User: What is the target, and where is the binding site?

Expert: It is an SRCR domain of human scavenger receptor cysteine-rich type 1 protein M160. The site combines hydrophobic side chains from strands and a helical segment with loops bearing charged residues. All structures and binding outcomes here are predictions, with no measured affinities behind them.

User: Here is the target: LRLADGSNNCSGRVEVRIHEQWWTICDQNWKNEQALVVCKQLGCPFSVFGSRRAKPSNEARDIWINSISCTGNESALWDCTYDGKAKRTCFRRSDAGVICS

And here is the starting nanobody: EVQLLESGGGEVQPGGSLRLSCAASGFTVDDYALSWYRQAPGKQREWVSTILDDGGIFYAESVKGRFTISRDNAKNTLYLQMSSLRAEDTAVYYCAKPKTQTLSSFTDTDNNYWGQGTLVTVKP

Predicted structure:
Amino acid sequence: LRLADGSNNCSGRVEVRIHEQWWTICDQNWKNEQALVVCKQLGCPFSVFGSRRAKPSNEARDIWINSISCTGNESALWDCTYDGKAKRTCFRRSDAGVICS
Amino acid sequence: EVQLLESGGGEVQPGGSLRLSCAASGFTVDDYALSWYRQAPGKQREWVSTILDDGGIFYAESVKGRFTISRDNAKNTLYLQMSSLRAEDTAVYYCAKPKTQTLSSFTDTDNNYWGQGTLVTVKP
């Protein structure tokens, strides 16, 4: 797990390492619960007021996960549920990000 | 009870083609991310391809452009169409179903159900 193209080490596009490659996550259904888990896993600030999703960019990326659901209580993004039965479309092909504060 | 049964392996000349099948029972193939892995003699099991339950398809770089993963929901079967086969493709091929619906299922092979495998041999 890493953050890319952010203003500091605790903000940016969320990237996950799967099978020795880095992938992005679609920003559809990306909510603050997921951002909280990412910030917590990275050792960044993760208070409710400071940990939230970044505004999506229009930049196209290779997206592995179209939808992920976290409760916010997970210690790592890897423990969150991927939801393949939900909406299958990433129409904007915009990547999920975080701002940890 | 989850069961996975691979078939379709055999001997083939370089440049040849084979289609592997993975018949599934105890679950519906389009409800889960399903993968093919392979293991050459004396090597660790290697990821080959994944088809997600949302239809996303991914390949290892070593097989991209030569292998095609697919599924048939009516037959509850996962397929791997292999073409332009090379000697380094010789391995036992396994299909895999994750035990959990978490992201860790994509990287933690201990958290998978496995078939018995089907041997593919590409002869020189």

How do they meet?

Expert: Numbering runs sequentially along each chain, without an antibody scheme. In the binder's CDR3, Q101, L103 and S104 form backbone hydrogen bonds with target Y82, C80 and W78, while L103 and F106 rest against hydrophobic side chains. CDR2 touches target W23, I63, W64 and the loop around G84, and framework Y37 and W47 meet target H19.

User: What does Q101A do in CDR3?

Expert: Predicted binding is weaker. Alanine keeps the backbone hydrogen bond with target Y82 but cannot supply glutamine's side-chain bond to it, which may account for the loss. The starting nanobody remains the best design so far.

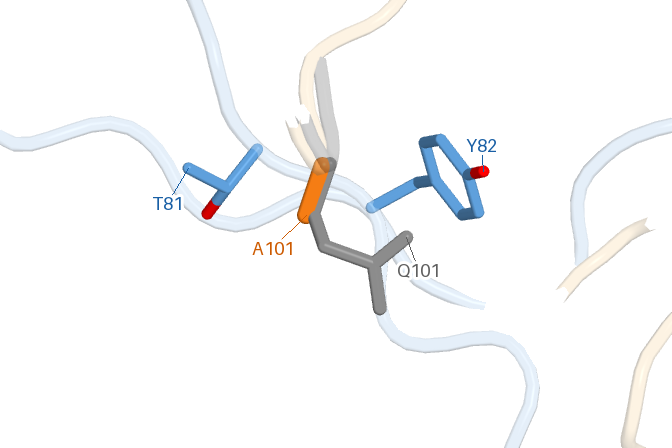
Q101A is shown beside target T81 and Y82, with the old side chain gray, the new one orange and target residues blue. Here and below, any dashes link polar atoms that lie close in one sampled model; some don't hold up in repeat predictions, and the text doesn't count them.

User: What about D53R+I57T+T107V?

Expert: Predicted binding is about the same, so these changes are not kept. In CDR2, R53 adds hydrogen bonds to the backbone of target D83 and G84, and T57's backbone bonds to target R88. However, the arginine brings positive charge near target K85, and V107 in CDR3 loses target I18. These effects may cancel in the shifted pose.

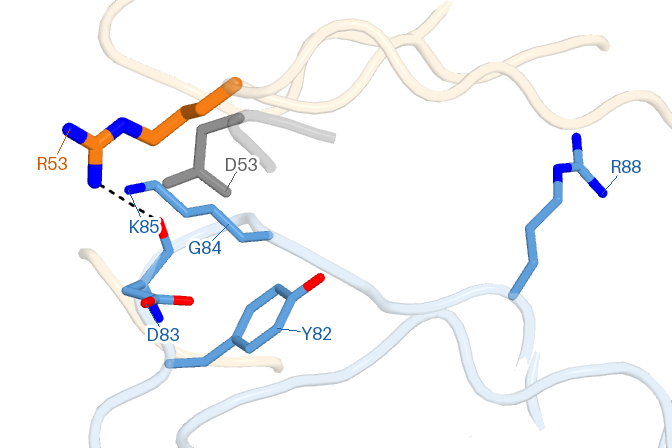
D53R is shown with target Y82, D83, G84, K85 and R88.

User: How does L52Y+Q101A+T102K+F106L fare?

Expert: It brings a predicted loss against the start. The pose shifts and Y52 in CDR2 reaches target W23 and A86, but CDR3 gives up a side-chain hydrogen bond to target Y82 and packing against C80 and W64. Q101A is unfavorable alone, so it plausibly contributes.

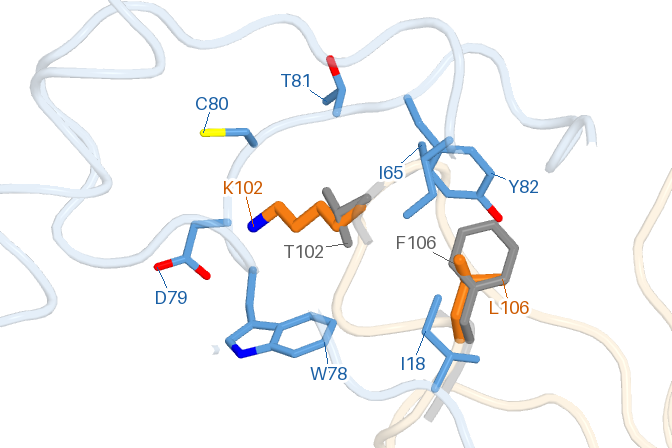
F106L and T102K appear with target I18, I65 and W78 through Y82.

User: And A33Y+L52Y+T102K+T107V?

Expert: Predicted binding is probably weaker, so the start stays. Both new tyrosines, in CDR1 and CDR2, lean on target Y82. Yet K102 only grazes target D79 and C80, where threonine sits snugly, and binder L103 loses its backbone bond with target W78. A loosened CDR3 may outweigh the added aromatic contact.

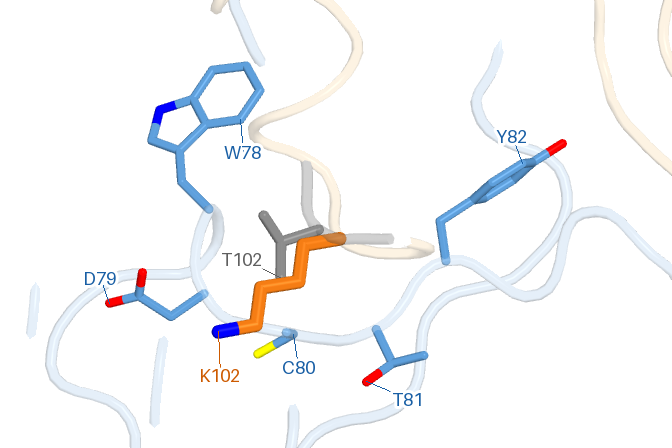
T102K is shown along target W78 through Y82.

User: What happens with D31E+T50S+L103Y+F106I?

Expert: There is a large predicted loss, and the variant is dropped. The binder cannot be placed reliably, so its new contacts are unknown. The original L103 nestles among target I65, I68, L77, W78 and Y82, where tyrosine may be too bulky, but that change is not tested alone.

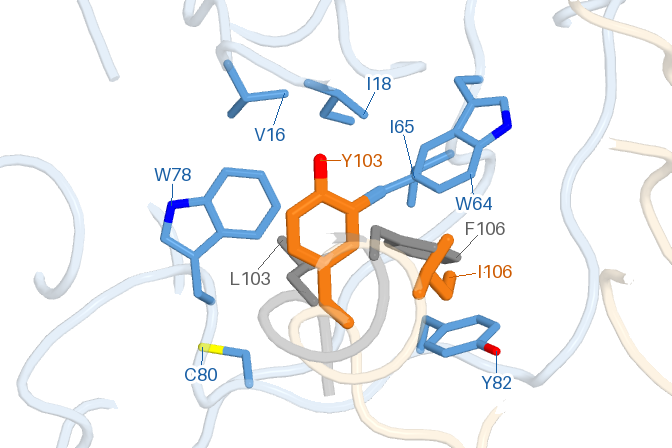
L103Y and F106I appear with target residues including I18, W64, W78 and Y82.

User: What about F58V+Q101T+T102K+F106L?

Expert: Predicted binding stays roughly level with the start, and nothing is carried forward. The smaller V58 in CDR2 and L106 in CDR3 both lose target W64 but keep their other partners, while K102 makes little contact. T101 retains the backbone bond with target Y82 and lies against that residue, perhaps compensating for glutamine's missing side-chain bond.

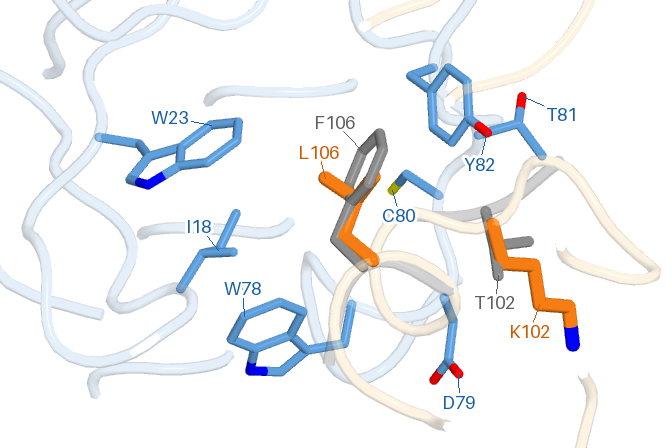
F106L and T102K are drawn with target I18, W23 and W78 through Y82.

User: And F58I alone?

Expert: Predicted binding is essentially unchanged, so the start stays. Isoleucine keeps target W23 and W64 and trades I63 for Q21. This CDR2 position apparently does not need an aromatic ring.

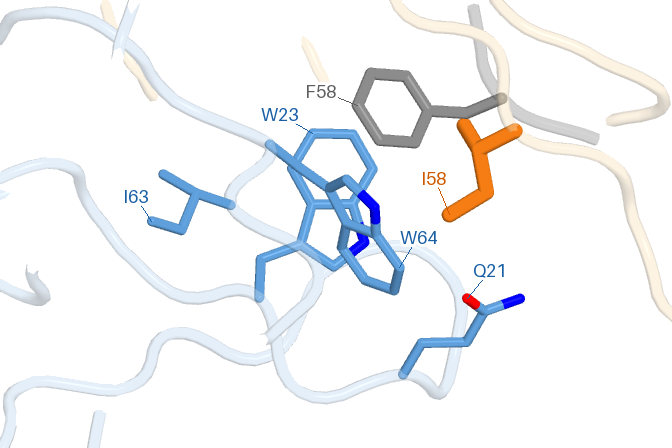
F58I is shown among target Q21, W23, I63 and W64.

User: How does Y32I+G55Q+Q101N compare?

Expert: This variant has weaker predicted binding and is set aside. I32 in CDR1 and Q55 in CDR2 only skim the target, from positions that previously lack steady contact. The shorter N101 touches target T81 and Y82 and keeps the backbone bond, but loses the side-chain bond to Y82. That echoes Q101A, although lost CDR2 contacts could also matter.

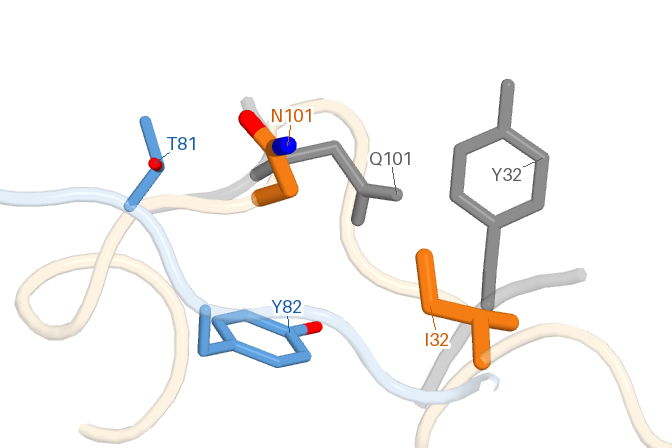
Q101N and Y32I appear with target T81 and Y82.

User: What does A33Y+D54S+F58I do?

Expert: It makes little predicted difference, leaving the start as the best design so far. Y33 adds contact with target Y82, and I58 holds target W23 and I63. Meanwhile, S54 lacks aspartate's hydrogen bond to target N66, and binder L103 loses its bond with target W78, so gains and losses may balance.

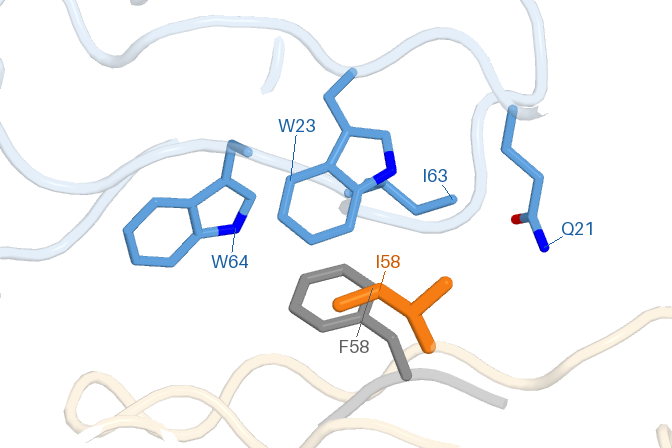
F58I is drawn beside target Q21, W23, I63 and W64.

User: What about L52Y+D53R+T102K?

Expert: There is a slight predicted gain, making this the best design so far. Where leucine only brushes target W64, the broader Y52 spans target W23, Y82 and A86 in a shifted pose. R53 hydrogen-bonds to the backbone of target D83 and G84, while K102 keeps target D79 but loses C80. A closer CDR2 fit is a plausible cause, though no single change can take the credit. All three carry forward.

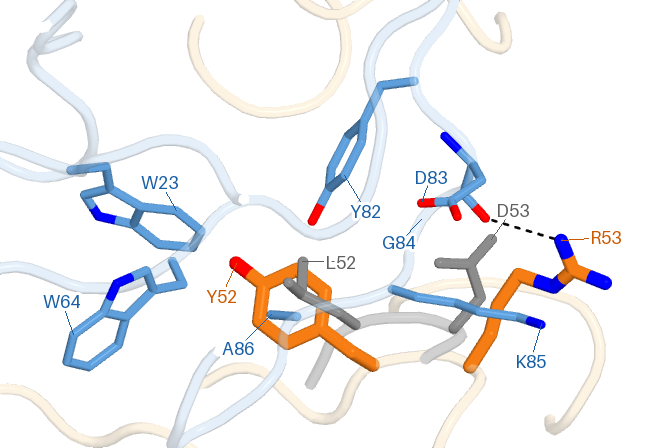
D53R and L52Y are shown with target W23, W64 and Y82 through A86.

User: From there, what does Y52F+I57T+F58V+T107F do?

Expert: Predicted binding hardly moves, so the changes are not adopted. F52 keeps target W23 and A86 but loses Y82, and T57 loses a backbone bond to target R88. V58 picks up target W23, and F107 meets the same target I18 and W78 as threonine. Opposing effects could be hidden in this combination.

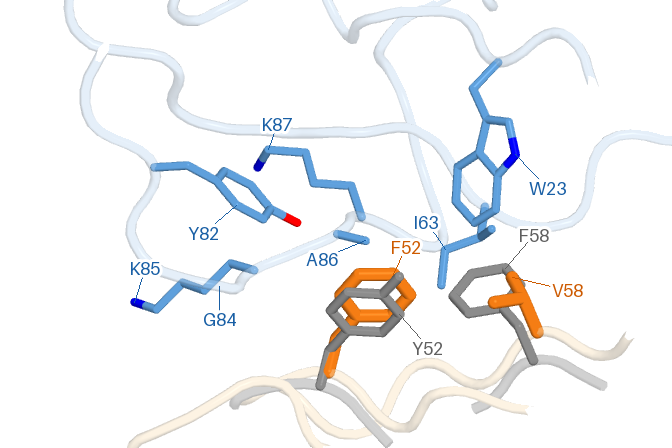
Y52F and F58V appear with target residues including W23, I63, Y82 and A86.

User: And Y52I alone?

Expert: Predicted binding is weaker, so Y52 stays. Isoleucine touches target W64 instead of bridging W23, Y82 and A86. The pose shifts, and binder R53 loses its bonds to target D83 and G84, suggesting that tyrosine helps position its neighbor.

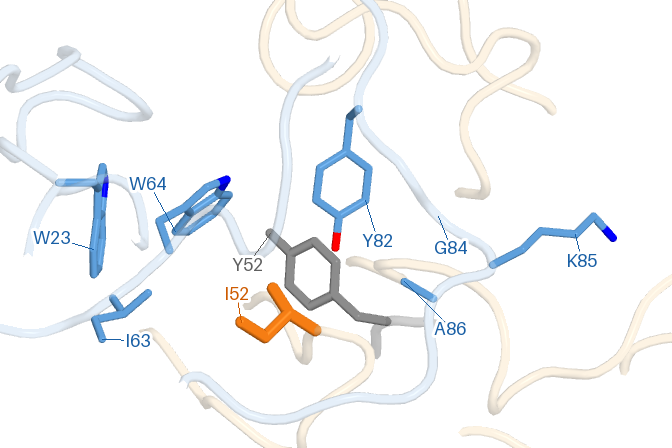
Y52I is shown with target residues including W23, W64, Y82 and A86.

User: What about F58V alone?

Expert: Predicted binding is stronger, and V58 joins the best design so far. Valine keeps target I63 and exchanges A86 for W23, while binder D54 gains contact with target K87. A compact hydrophobic side chain seems to fit this pose better. The earlier combinations containing F58V show no gain, so its benefit apparently depends on the surrounding residues.

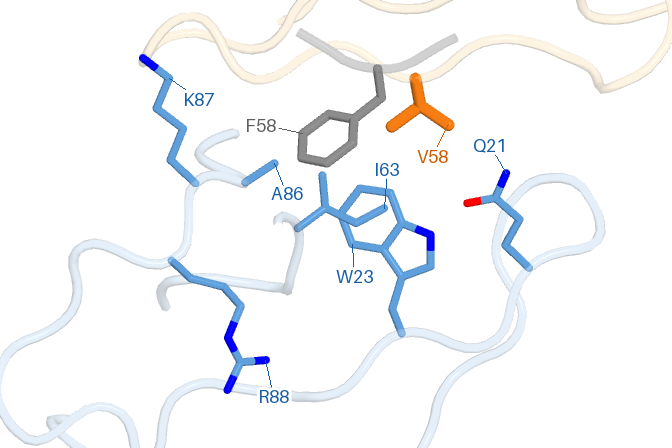
F58V is drawn with target Q21, W23, I63 and A86 through R88.

User: How does G56Q+K102W+L103M+F106T fare?

Expert: Predicted binding is far weaker, and the variant is discarded. No trustworthy pose emerges to explain why. It replaces both L103, which fits against target I68, L77, W78 and Y82, and F106, which contacts target Y82 and G84. Disrupting that hydrophobic CDR3 surface is a reasonable but unproven explanation.

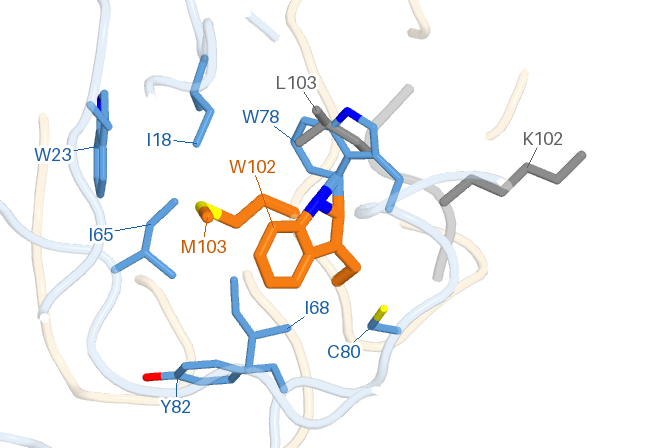
L103M and K102W are shown with target residues including I68, W78, C80 and Y82, with the old binder laid onto the new pose.

User: What happens with A33Y+G56V+F106L+N112L?

Expert: The result is a predicted gain, and all four changes enter the best design so far. Two small residues with little contact become larger: Y33 in CDR1 reaches target Y82 and G84, and V56 in CDR2 meets target A86 and R88. L106 keeps target Y82 and the backbone bond to H19, trading G84 for I18. L112 in CDR3 has no lasting contact. Filling space along the target loop may help, but the contributions are not separated.

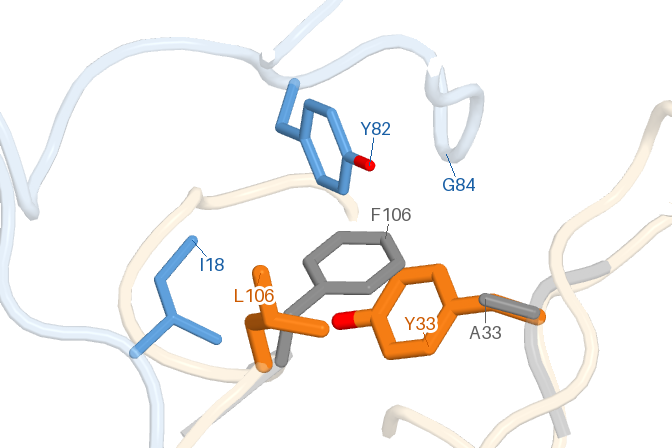
F106L and A33Y appear with target I18, Y82 and G84.

User: What about Y33V+D54E+K102D+S104V?

Expert: The predicted loss is large, so none is kept. V33 no longer reaches target Y82, and D102 largely withdraws from target D79, possibly through repulsion between the acids. V104 preserves serine's contacts with target W78, but binder L106 loses its bond to target H19. A new salt bridge from E54 to target K85 does not rescue the variant.

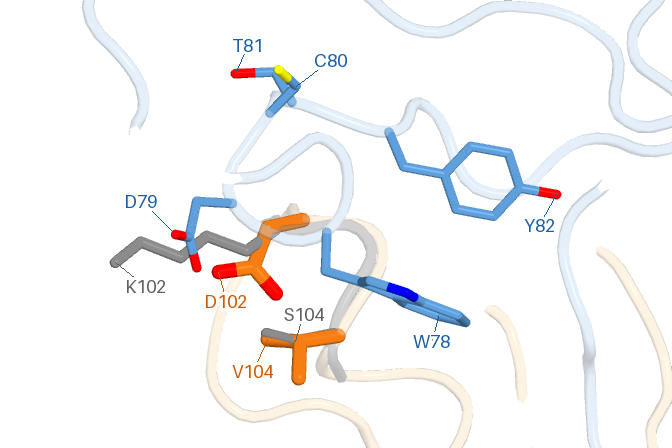
K102D and S104V are shown along target W78 through Y82.

User: And K102A+S104L+T107L, all in CDR3?

Expert: Predicted binding weakens, and the best design so far stands. A102 and L104 keep target D79 and W78 respectively, while L107 gains target V16 and W78 but leaves H19. Binder L106 and E61 also lose hydrogen bonds to target H19 and E20. The added hydrophobic bulk may cost the binder its fit against that loop.

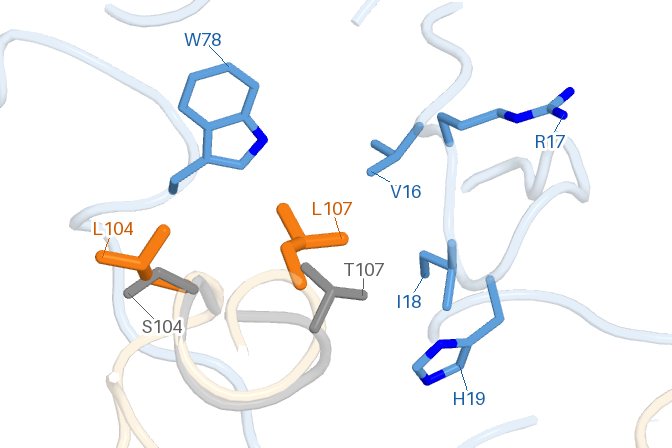
T107L and S104L appear with target V16 through H19 and W78.

User: What does L34M+Y52F+D54N+T107Y do?

Expert: It makes predicted binding much weaker and is not retained. F52 loses target K85 and A86, N54 also leaves K85, and Y107 exchanges target I18 and H19 for W78. Position 34 in CDR1 has no stable contact either way. The pose shifts and binder R53 loses its backbone bond with target G84, suggesting that CDR2 is unseated.

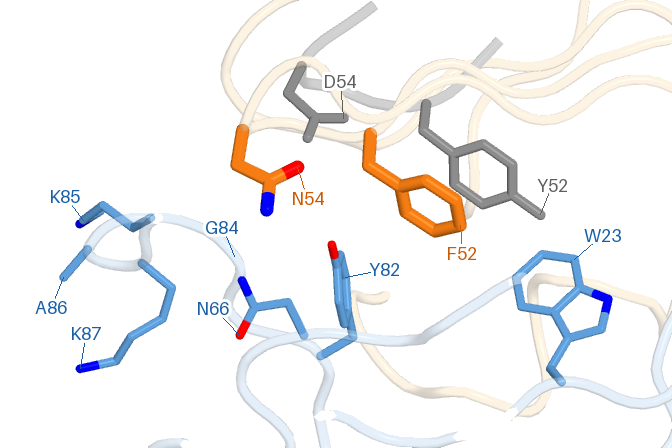
Y52F and D54N are drawn with target W23, N66, Y82 and G84 through K87.

User: And Y52F by itself?

Expert: This gives a large predicted loss, so tyrosine stays. Without the hydroxyl, the ring keeps target W23 and Y82 but loses K85 and A86. The pose shifts, and binder Y33 leaves target Y82 and G84. No hydrogen bond from that hydroxyl is evident, so the contacts only partly explain the size of the loss. Y52F also occurs in an earlier neutral combination, suggesting that its cost depends on context.

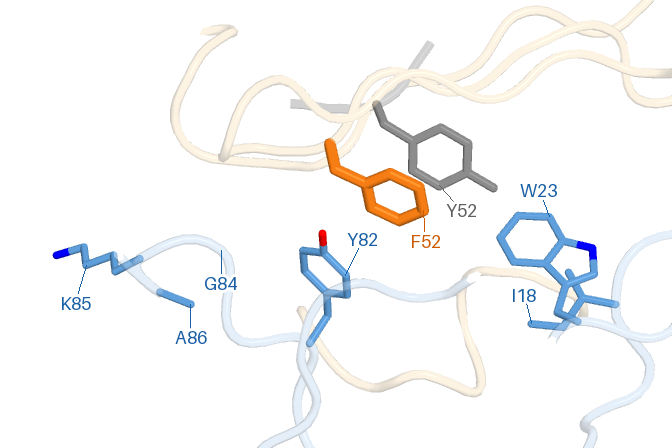
Y52F is shown with target I18, W23, Y82 and G84 through A86.

User: Which design is best overall?

Expert: It carries A33Y+L52Y+D53R+G56V+F58V+T102K+F106L+N112L. Its predicted binding is far stronger than the start's, and its interface is modelled with confidence.

Its sequence is: EVQLLESGGGEVQPGGSLRLSCAASGFTVDDYYLSWYRQAPGKQREWVSTIYRDGVIVYAESVKGRFTISRDNAKNTLYLQMSSLRAEDTAVYYCAKPKTQKLSSLTDTDNLYWGQGTLVTVKP

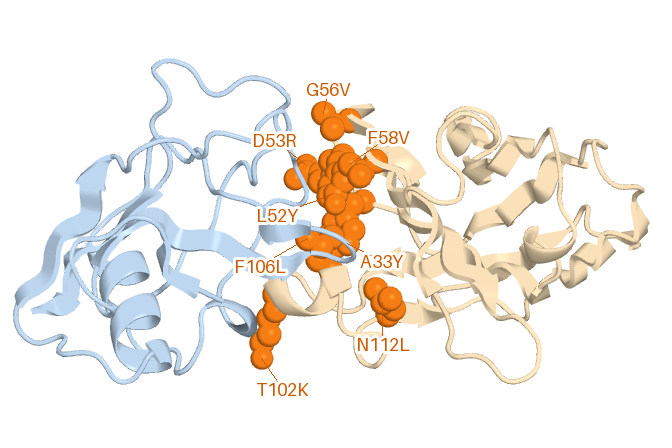
The whole complex shows the target in pale blue and the binder in pale orange, with side chains that differ from the start as orange spheres.

User: What does this target want from a binder?

Expert: The predictions favor a CDR3 that pairs its backbone with target W78, C80 and Y82 and places L103 among target I68, L77, W78 and Y82. Glutamine is preferred over alanine at binder position 101. Leucine suffices at 106, where it joins T107 and framework Y37 and W47 in covering target I18 through E20.

In CDR2, they favor tyrosine at 52, bridging target W23 and the Y82 to A86 loop, and compact valine at 58 against target W23 and I63. Binder Y33, R53 and V56 add packing and hydrogen bonds along target Y82 to R88, though their support comes only from combinations.

The predictions argue against replacing binder Y52 with isoleucine or, in the final setting, phenylalanine. With less certainty about individual causes, they also disfavor replacing L103 and F106 together, putting an acid at 102 beside target D79, and adding CDR3 bulk at the expense of contacts with target H19 and E20.